The target is an antibiotic biosynthesis monooxygenase from Pseudomonadota, or possibly one domain of it. The site combines a largely hydrophobic strand near its N-terminus with a helical surface and the neighboring strands and loops.

Target sequence: MFKPLIAAVTLALAGGARAQPVVLINPFEVSPGQEEVALRAWEQSAEFLAKQPGYRSTRLHRALLSNARFTFINVAEWDSMEAFEMATRAMQGERREPPPEGVKSNPALYQVIRN

Starting minibinder, 70 residues: MLGRIDVYEDGRLVAAYTFELTPEGTVDIFVPPDPSPDEKRIQRHAARVLSRLFPGYDVRFIELDRGRAN

In silico complex, binder last:
Amino acid sequence: MFKPLIAAVTLALAGGARAQPVVLINPFEVSPGQEEVALRAWEQSAEFLAKQPGYRSTRLHRALLSNARFTFINVAEWDSMEAFEMATRAMQGERREPPPEGVKSNPALYQVIRN
Amino acid sequence: MLGRIDVYEDGRLVAAYTFELTPEGTVDIFVPPDPSPDEKRIQRHAARVLSRLFPGYDVRFIELDRGRAN
Repeated sequence: MFKPLIAAVTLALAGGARAQPVVLINPFEVSPGQEEVALRAWEQSAEFLAKQPGYRSTRLHRALLSNARFTFINVAEWDSMEAFEMATRAMQGERREPPPEGVKSNPALYQVIRN
Repeated sequence: MLGRIDVYEDGRLVAAYTFELTPEGTVDIFVPPDPSPDEKRIQRHAARVLSRLFPGYDVRFIELDRGRAN
């Protein structure tokens, strides 16, 4: 017997006053020798996303040690989940190139729960 | 018009989707690719709820670009 699902629907009316900021955290697994390819692809995406409504900031981090699973980790701030999703969709409609070989992104949205 | 649908099971948030009501009369629900069977179950529930809330609209799932979410 499966348990019931319950849904709550929220509309983003003019102003969007109740939207909560989100943080995108995207660890990248990068094959040896593909670091510059990964950086160039990231920079193209970052340039586009920085112009989108609701963008706040981004900071790309490089692993200090060569044995780290994730060579790069991006941390970006957005005004809301909705702003991020619309920016992502807009970027998807513009870019036609496949992801670079040897670069695997693992993006997800987070919220700050401790300061 | 944008919206968000939050889906709960046992009082726990199990999914949240952004959706858009388009001028063409669709409800576009933004989803990750390659959903598991459990994710499909949750997405179908979301689609049913939105279909009832917005009669006359056709519900569509729009896959997000996994490599682009910087």

All structures and binding changes described here are computational predictions, not measurements. Initially, the binder's first strand pairs with target residues I6 to A12, its sheet lies against the target helix running from M81 to Q92, and its C-terminal loop reaches target F84, W42 and N74. Each trial applies one or more swaps to the best design so far, the incumbent, and is compared with it.

Trial 1, R66Y, is expected to give a much stronger binder. The arginine in the binder's C-terminal loop only grazes target P107, whereas tyrosine lies against target F84, E85, P107 and L109 and hydrogen bonds to E85. Its ring probably suits this mostly nonpolar patch while still offering a polar group to the glutamate. Y66 enters the incumbent.

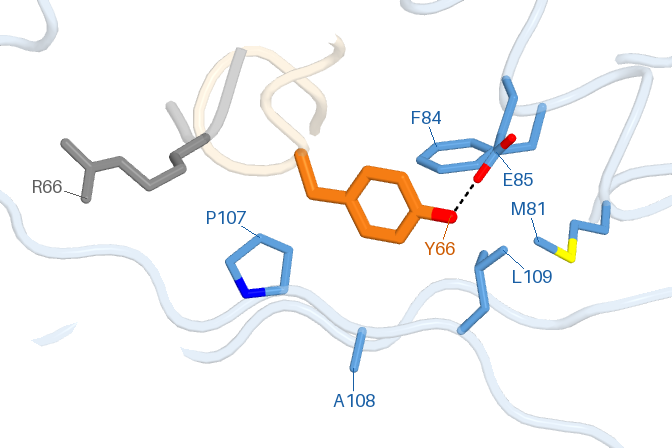
R66Y beside target F84, E85, P107 and L109, with the old side chain in gray, the new in orange and target residues in blue. The close-ups each come from a single predicted structure, whose polar contacts are dashed; the text follows the consensus of the predictions, so the two can differ.

In trial 2, E63D, the modelled interaction becomes much weaker, and the variant cannot be placed reliably on the target. Binder E63, in the fourth strand, hydrogen bonds to target Q92 through its backbone. Aspartate's poorer fit to strands might disturb that geometry, but the contacts do not establish a cause. E63 stays.

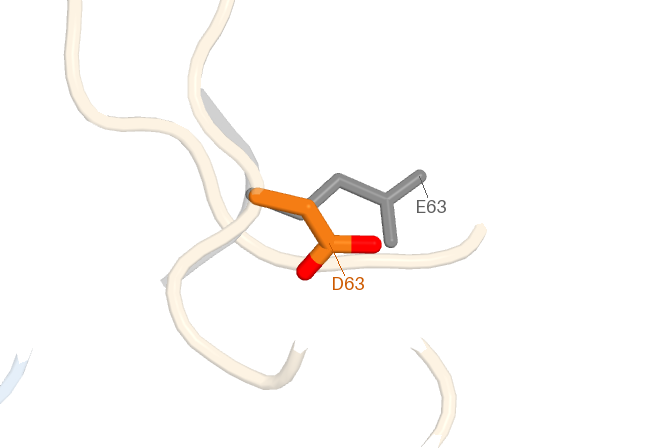
E63D laid onto the earlier design's pose, with no target residue close enough to draw.

Trial 3, D65S, is computed to be strongly unfavorable, again with an uncertain binding pose. Binder D65 also offers a backbone hydrogen bond to target Q92. Serine has the same backbone atoms, so the aspartate side chain may matter for shaping the loop, and it is retained.

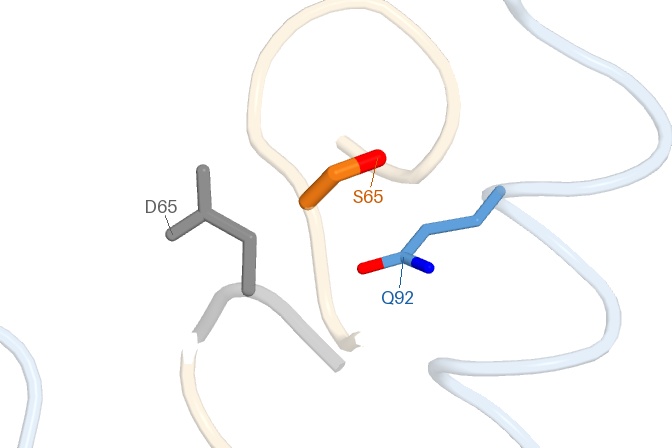
D65S laid onto the earlier design's pose, near target Q92.

With Y66V in trial 4, the design is expected to bind much more weakly. The pose shifts, and valine meets target L24, L49, F84 and T88, giving up tyrosine's contacts with target E85, P107 and L109. The salt bridge from binder E20 to target R89 also disappears. A small hydrophobic group apparently cannot replace the ring's reach and hydrogen bonding, so Y66 remains.

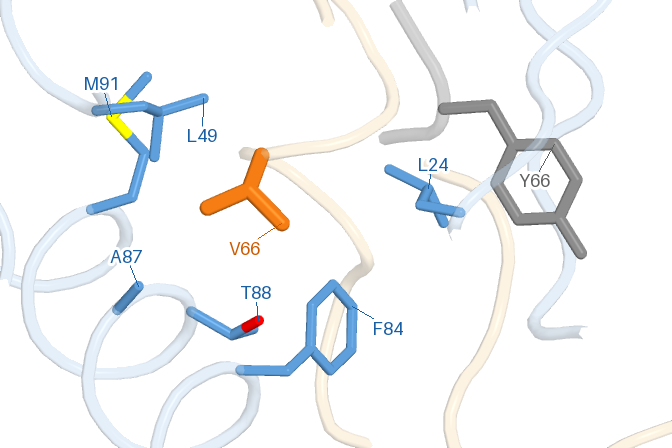
Y66V with the old binder laid onto the new pose, among target L24, L49, F84 and T88.

Trial 5, T18P, makes the modelled interaction far weaker. Threonine in the binder's second strand touches target E82 and hydrogen bonds to E85. Proline touches target M81 and E85 but loses that bond. Lacking both a hydroxyl and a backbone NH, it may compromise the polar contact and the strand together. The swap is dropped.

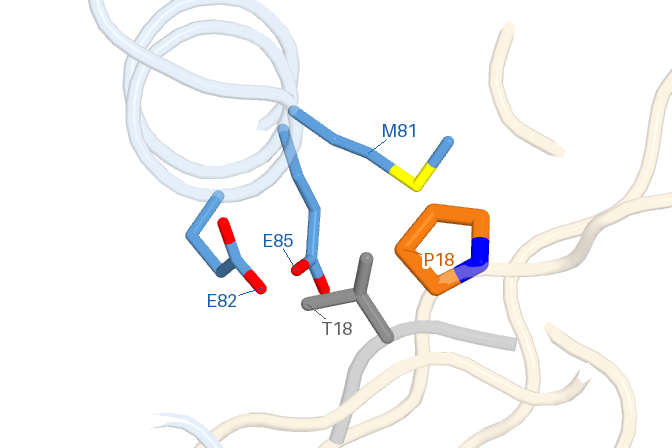
T18P beside target M81, E82 and E85.

Trial 6 combines F30D+Y66R and is expected to yield a weaker binder. In the binder's third strand, phenylalanine's contacts with target E85, M86 and R89 give way to a salt bridge with R89, while binder D28 loses its own bridge to that residue. Binder R66 touches target F84 and pairs with E85, but no longer lies against P107 or L109. The new charge pairs seem not to repay the lost packing, although the swaps' separate effects are unresolved. Neither is kept.

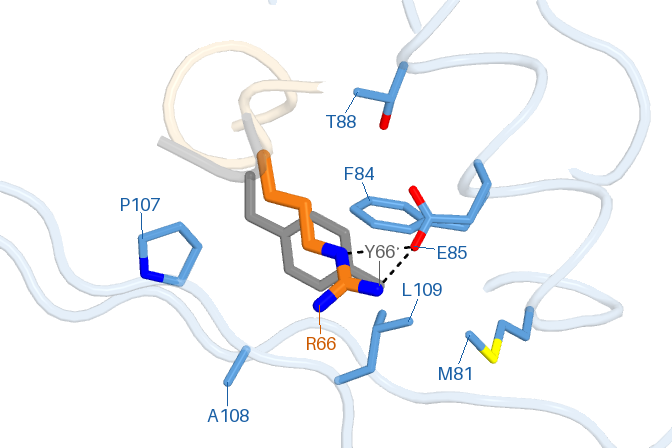
Y66R, from F30D+Y66R, near target F84, E85, P107 and L109.

For trial 7, F30L, the modelled interaction gets stronger. Leucine keeps the contacts with target E85 and R89 but releases M86. Meanwhile binder R4, A16 and T18 gain packing with target E82, M81 and E85, respectively. A less bulky side chain may let the sheet settle closer to the helix. L30 is carried forward.

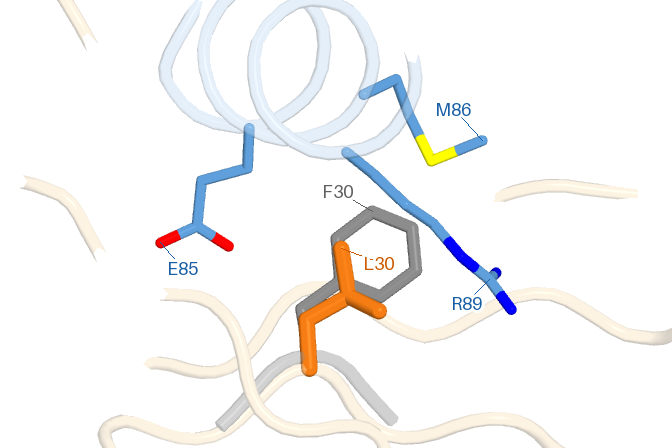
F30L beside target E85, M86 and R89.

Trial 8, L2T, leaves predicted binding about the same. This first-strand binder position keeps its backbone pairing with target A12 and its contact with M86, while losing target E82. Threonine is well suited to strands, and the pairing may matter more than leucine's bulk. The incumbent keeps L2.

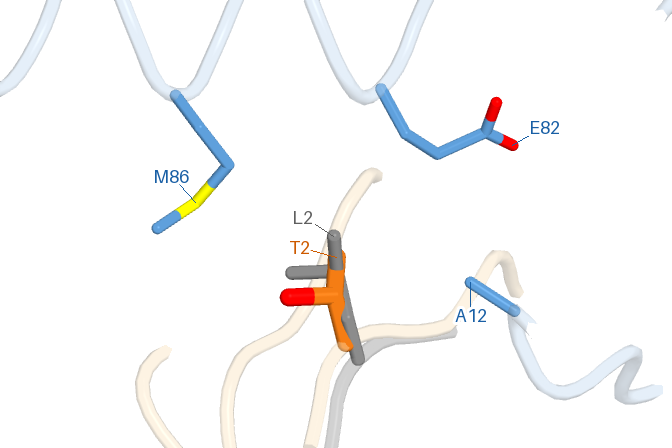
L2T near target A12, E82 and M86.

Trial 9, D65Q, is expected to produce a far weaker binder. Glutamine rests against target Q92, but the backbone hydrogen bond is gone, and the binder's sheet loses contacts with target M81, E82 and E85. Together with the serine result, this suggests that a short, charged side chain helps position the loop. D65 stays.

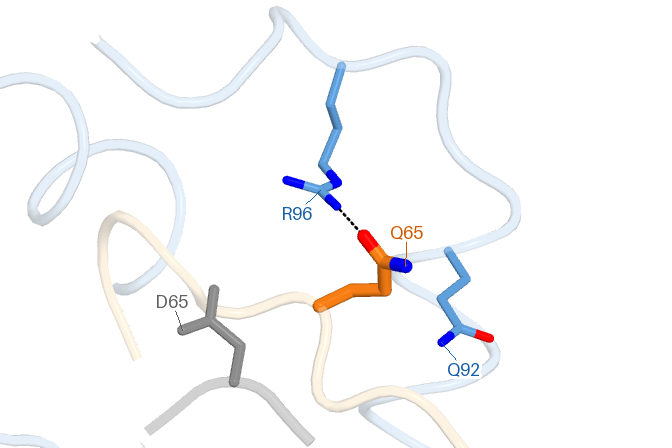
D65Q with the old binder laid onto the new pose, near target Q92 and R96.

In trial 10, N70Q, the modelled interaction is essentially unchanged. The binder's terminal asparagine hydrogen bonds to target W42 and N74 and touches W42, S45 and L49. Glutamine keeps N74 and L49, loses W42 and S45, and adds a backbone bond to target N26. The flexible terminus may simply exchange comparable partners. The swap is not adopted.

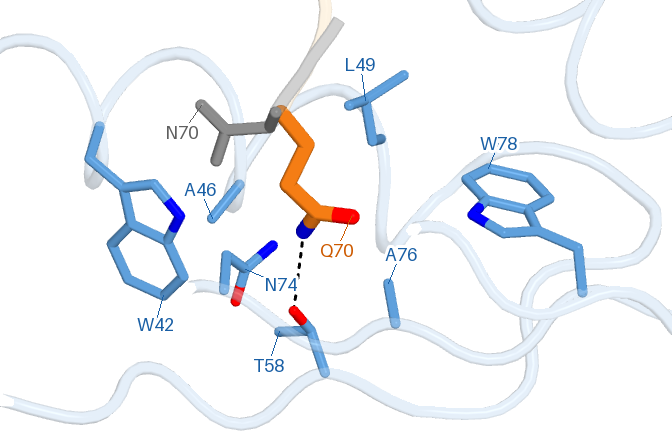
N70Q among target W42, A46, L49 and N74.

Trial 11, N70D, is also computed to be neutral. Aspartate preserves the backbone bonds to target W42 and N74 and adds side-chain bonds to target T58 and N74. The cost of partly burying a charge could offset those additions. N70 remains.

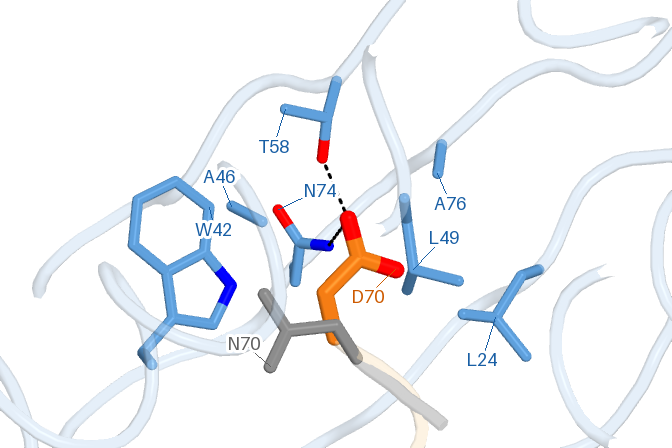
N70D among target W42, A46, L49, T58 and N74.

The swap in trial 12, G3L, is computed to be highly unfavorable. Glycine in the binder's first strand only skims target T10, L11, A12 and E82. Leucine gains a contact with target L11, but binder R4, A16 and T18 lose packing against the target helix. Added bulk may disturb the binder's fold or the seating of its sheet, and glycine is retained.

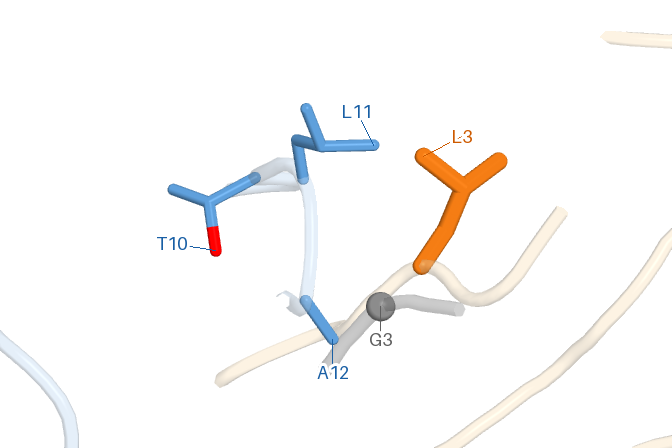
G3L beside target T10, L11 and A12.

Trial 13, I5V, barely alters the modelled interaction. Binder I5 touches target A7 and V9 across the paired strands, while the shorter valine reaches only V9. Both are branched, strand-favoring residues, and the A7 contact appears dispensable here. The incumbent is unchanged.

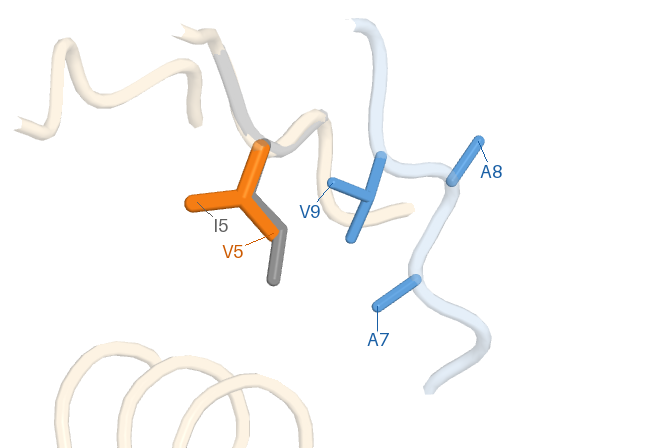
I5V alongside target A7, A8 and V9.

Trial 14, L30M+L50N, is expected to bind about as well as the incumbent. Binder M30 only brushes target E85, M86 and R89, and N50 in the binder's helix largely gives up leucine's contact with target V9. Neither leucine's packing appears essential, though the paired swaps could mask each other's effects. Both leucines stay.

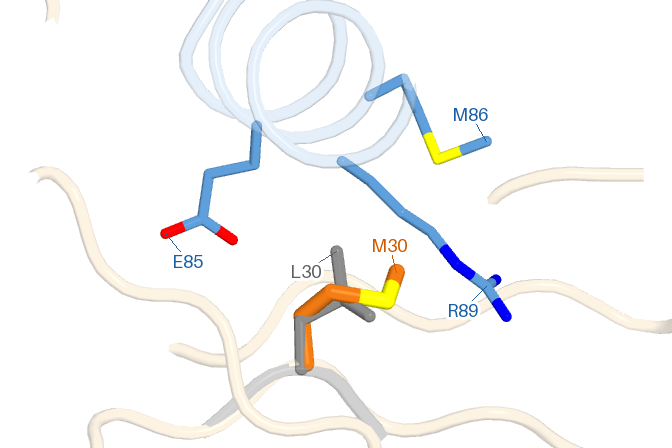
L30M, from L30M+L50N, near target E85, M86 and R89.

Trial 15, V7I+R68F, is computed to be favorable. In the binder's first strand, isoleucine keeps valine's contact with target L5 and adds A7. In the loop, phenylalanine gives up arginine's hydrogen bond to the backbone of target R96 and lies against target Q92 and R95, while binder A69 gains target L24. Extra nonpolar contact, or removing a positive charge near target arginines, could explain the gain. Neither swap is tested alone, and both join the incumbent.

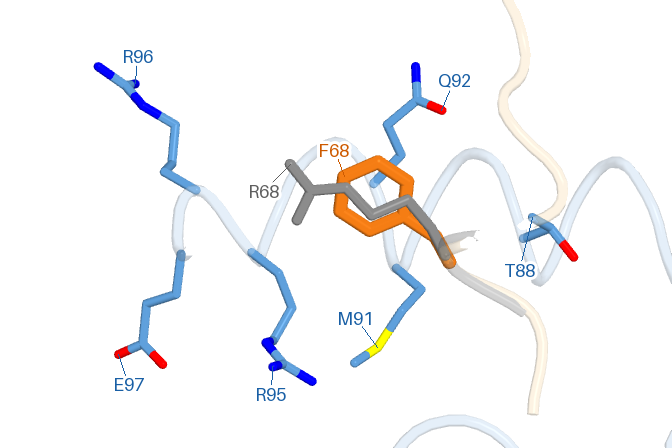
R68F, from V7I+R68F, near target Q92, R95 and R96.

With H45F in trial 16, predicted binding holds steady. Histidine in the binder's helix touches target L5 and hydrogen bonds to its backbone. Phenylalanine loses the bond but spreads across target L5, I6 and A7, plausibly an even trade of polar for nonpolar contact. H45 is kept.

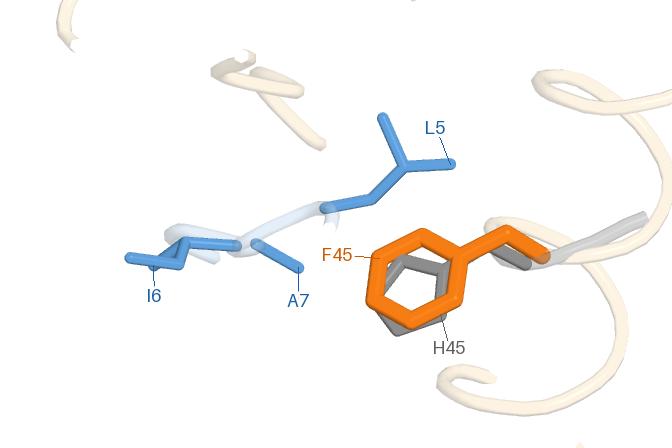
H45F against target L5, I6 and A7.

In trial 17, D6I, the modelled interaction weakens sharply. The position's backbone pairing with target A8 survives, so its own contacts do not explain the result. Elsewhere, binder A16 loses target M81 and binder T18 loses packing with target E85 and M86, hinting at a change in how the sheet sits. D6 remains.

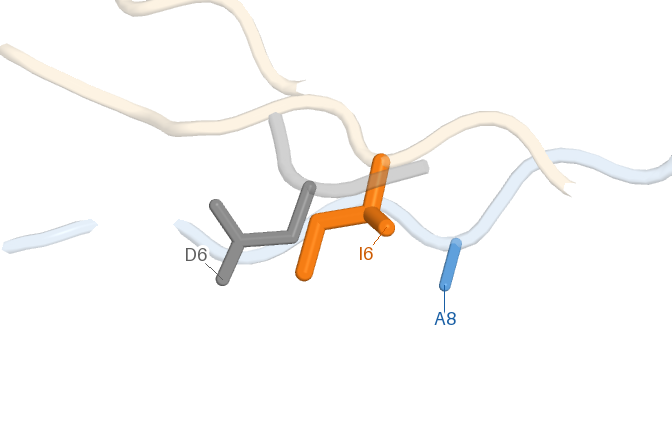
D6I opposite target A8.

Trial 18, L2F+Y66V, is expected to give a much weaker binder. Binder F2 keeps the backbone pairing with target A12 and touches E82, but loses packing with A12 and M86. Binder V66 retains only target P107, giving up F84, E85 and L109. Y66V alone was strongly unfavorable in the earlier prediction, so it could account for the decline, leaving the effect of L2F unknown. Both are discarded.

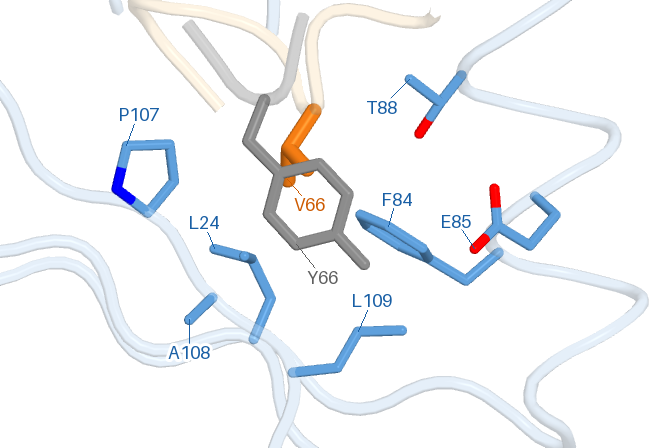
Y66V, from L2F+Y66V, near target F84, E85, P107 and L109.

Trial 19, Q43D, is computed to make no appreciable difference. Neither residue at this position in the binder's helix keeps in contact with the target, which probably explains the tolerance, although some contacts elsewhere rearrange. The incumbent stands.

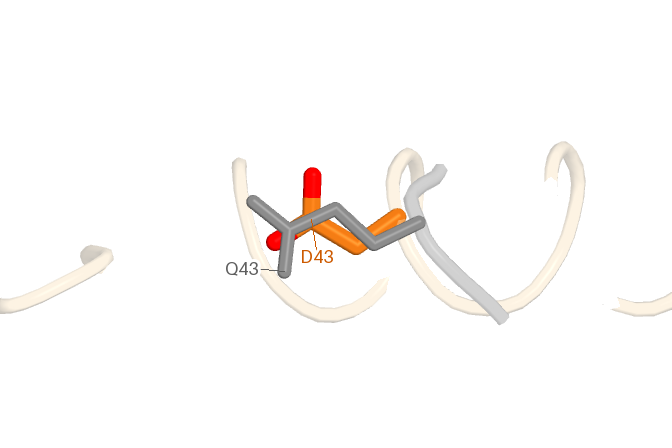
Q43D, with no target residue close enough to draw.

The best design overall is that of trial 15, carrying V7I+F30L+R66Y+R68F. It has a confidently modelled interface and is expected to be a much stronger binder than the starting design.

Final sequence: MLGRIDIYEDGRLVAAYTFELTPEGTVDILVPPDPSPDEKRIQRHAARVLSRLFPGYDVRFIELDYGFAN

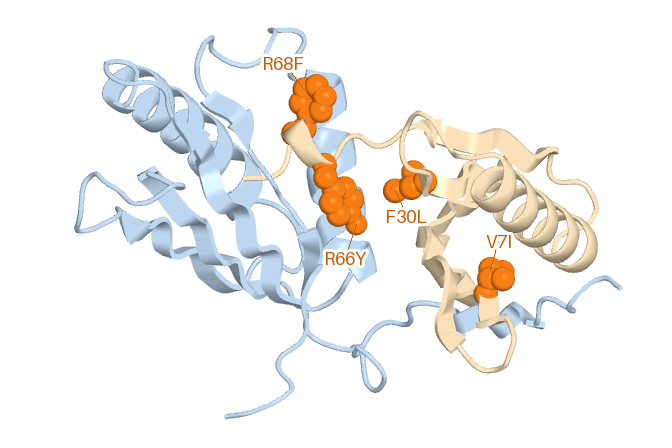
The final complex, with the target in pale blue, the binder in pale orange and side chains that differ from the start as orange spheres.

For this target, the predictions favor a binder that pairs with the N-terminal strand while seating its sheet against the helix. Binder positions 2, 4, 6 and 8 supply the backbone pairing, and nonpolar side chains at 5 and 7 cover target L5, A7 and V9. Against the helix, the favored residues are a hydrogen-bonding threonine at binder position 18 and leucine rather than phenylalanine at 30, with binder E20 and D28 pairing with target R89. The clearest preference is for tyrosine at binder position 66, spanning target F84, P107 and L109 and bonding to E85. Isoleucine at 7 and phenylalanine at 68 are favored as a pair.

The predictions also favor preserving binder G3, D6, E63 and D65, even though their side chains do little directly at the interface. Changes to avoid include leucine at 3, isoleucine at 6, proline at 18, aspartate at 63, serine or glutamine at 65, and valine or arginine at 66. Binder positions 2, 5, 43, 45 and 70 each tolerate some substitution, without a computed gain.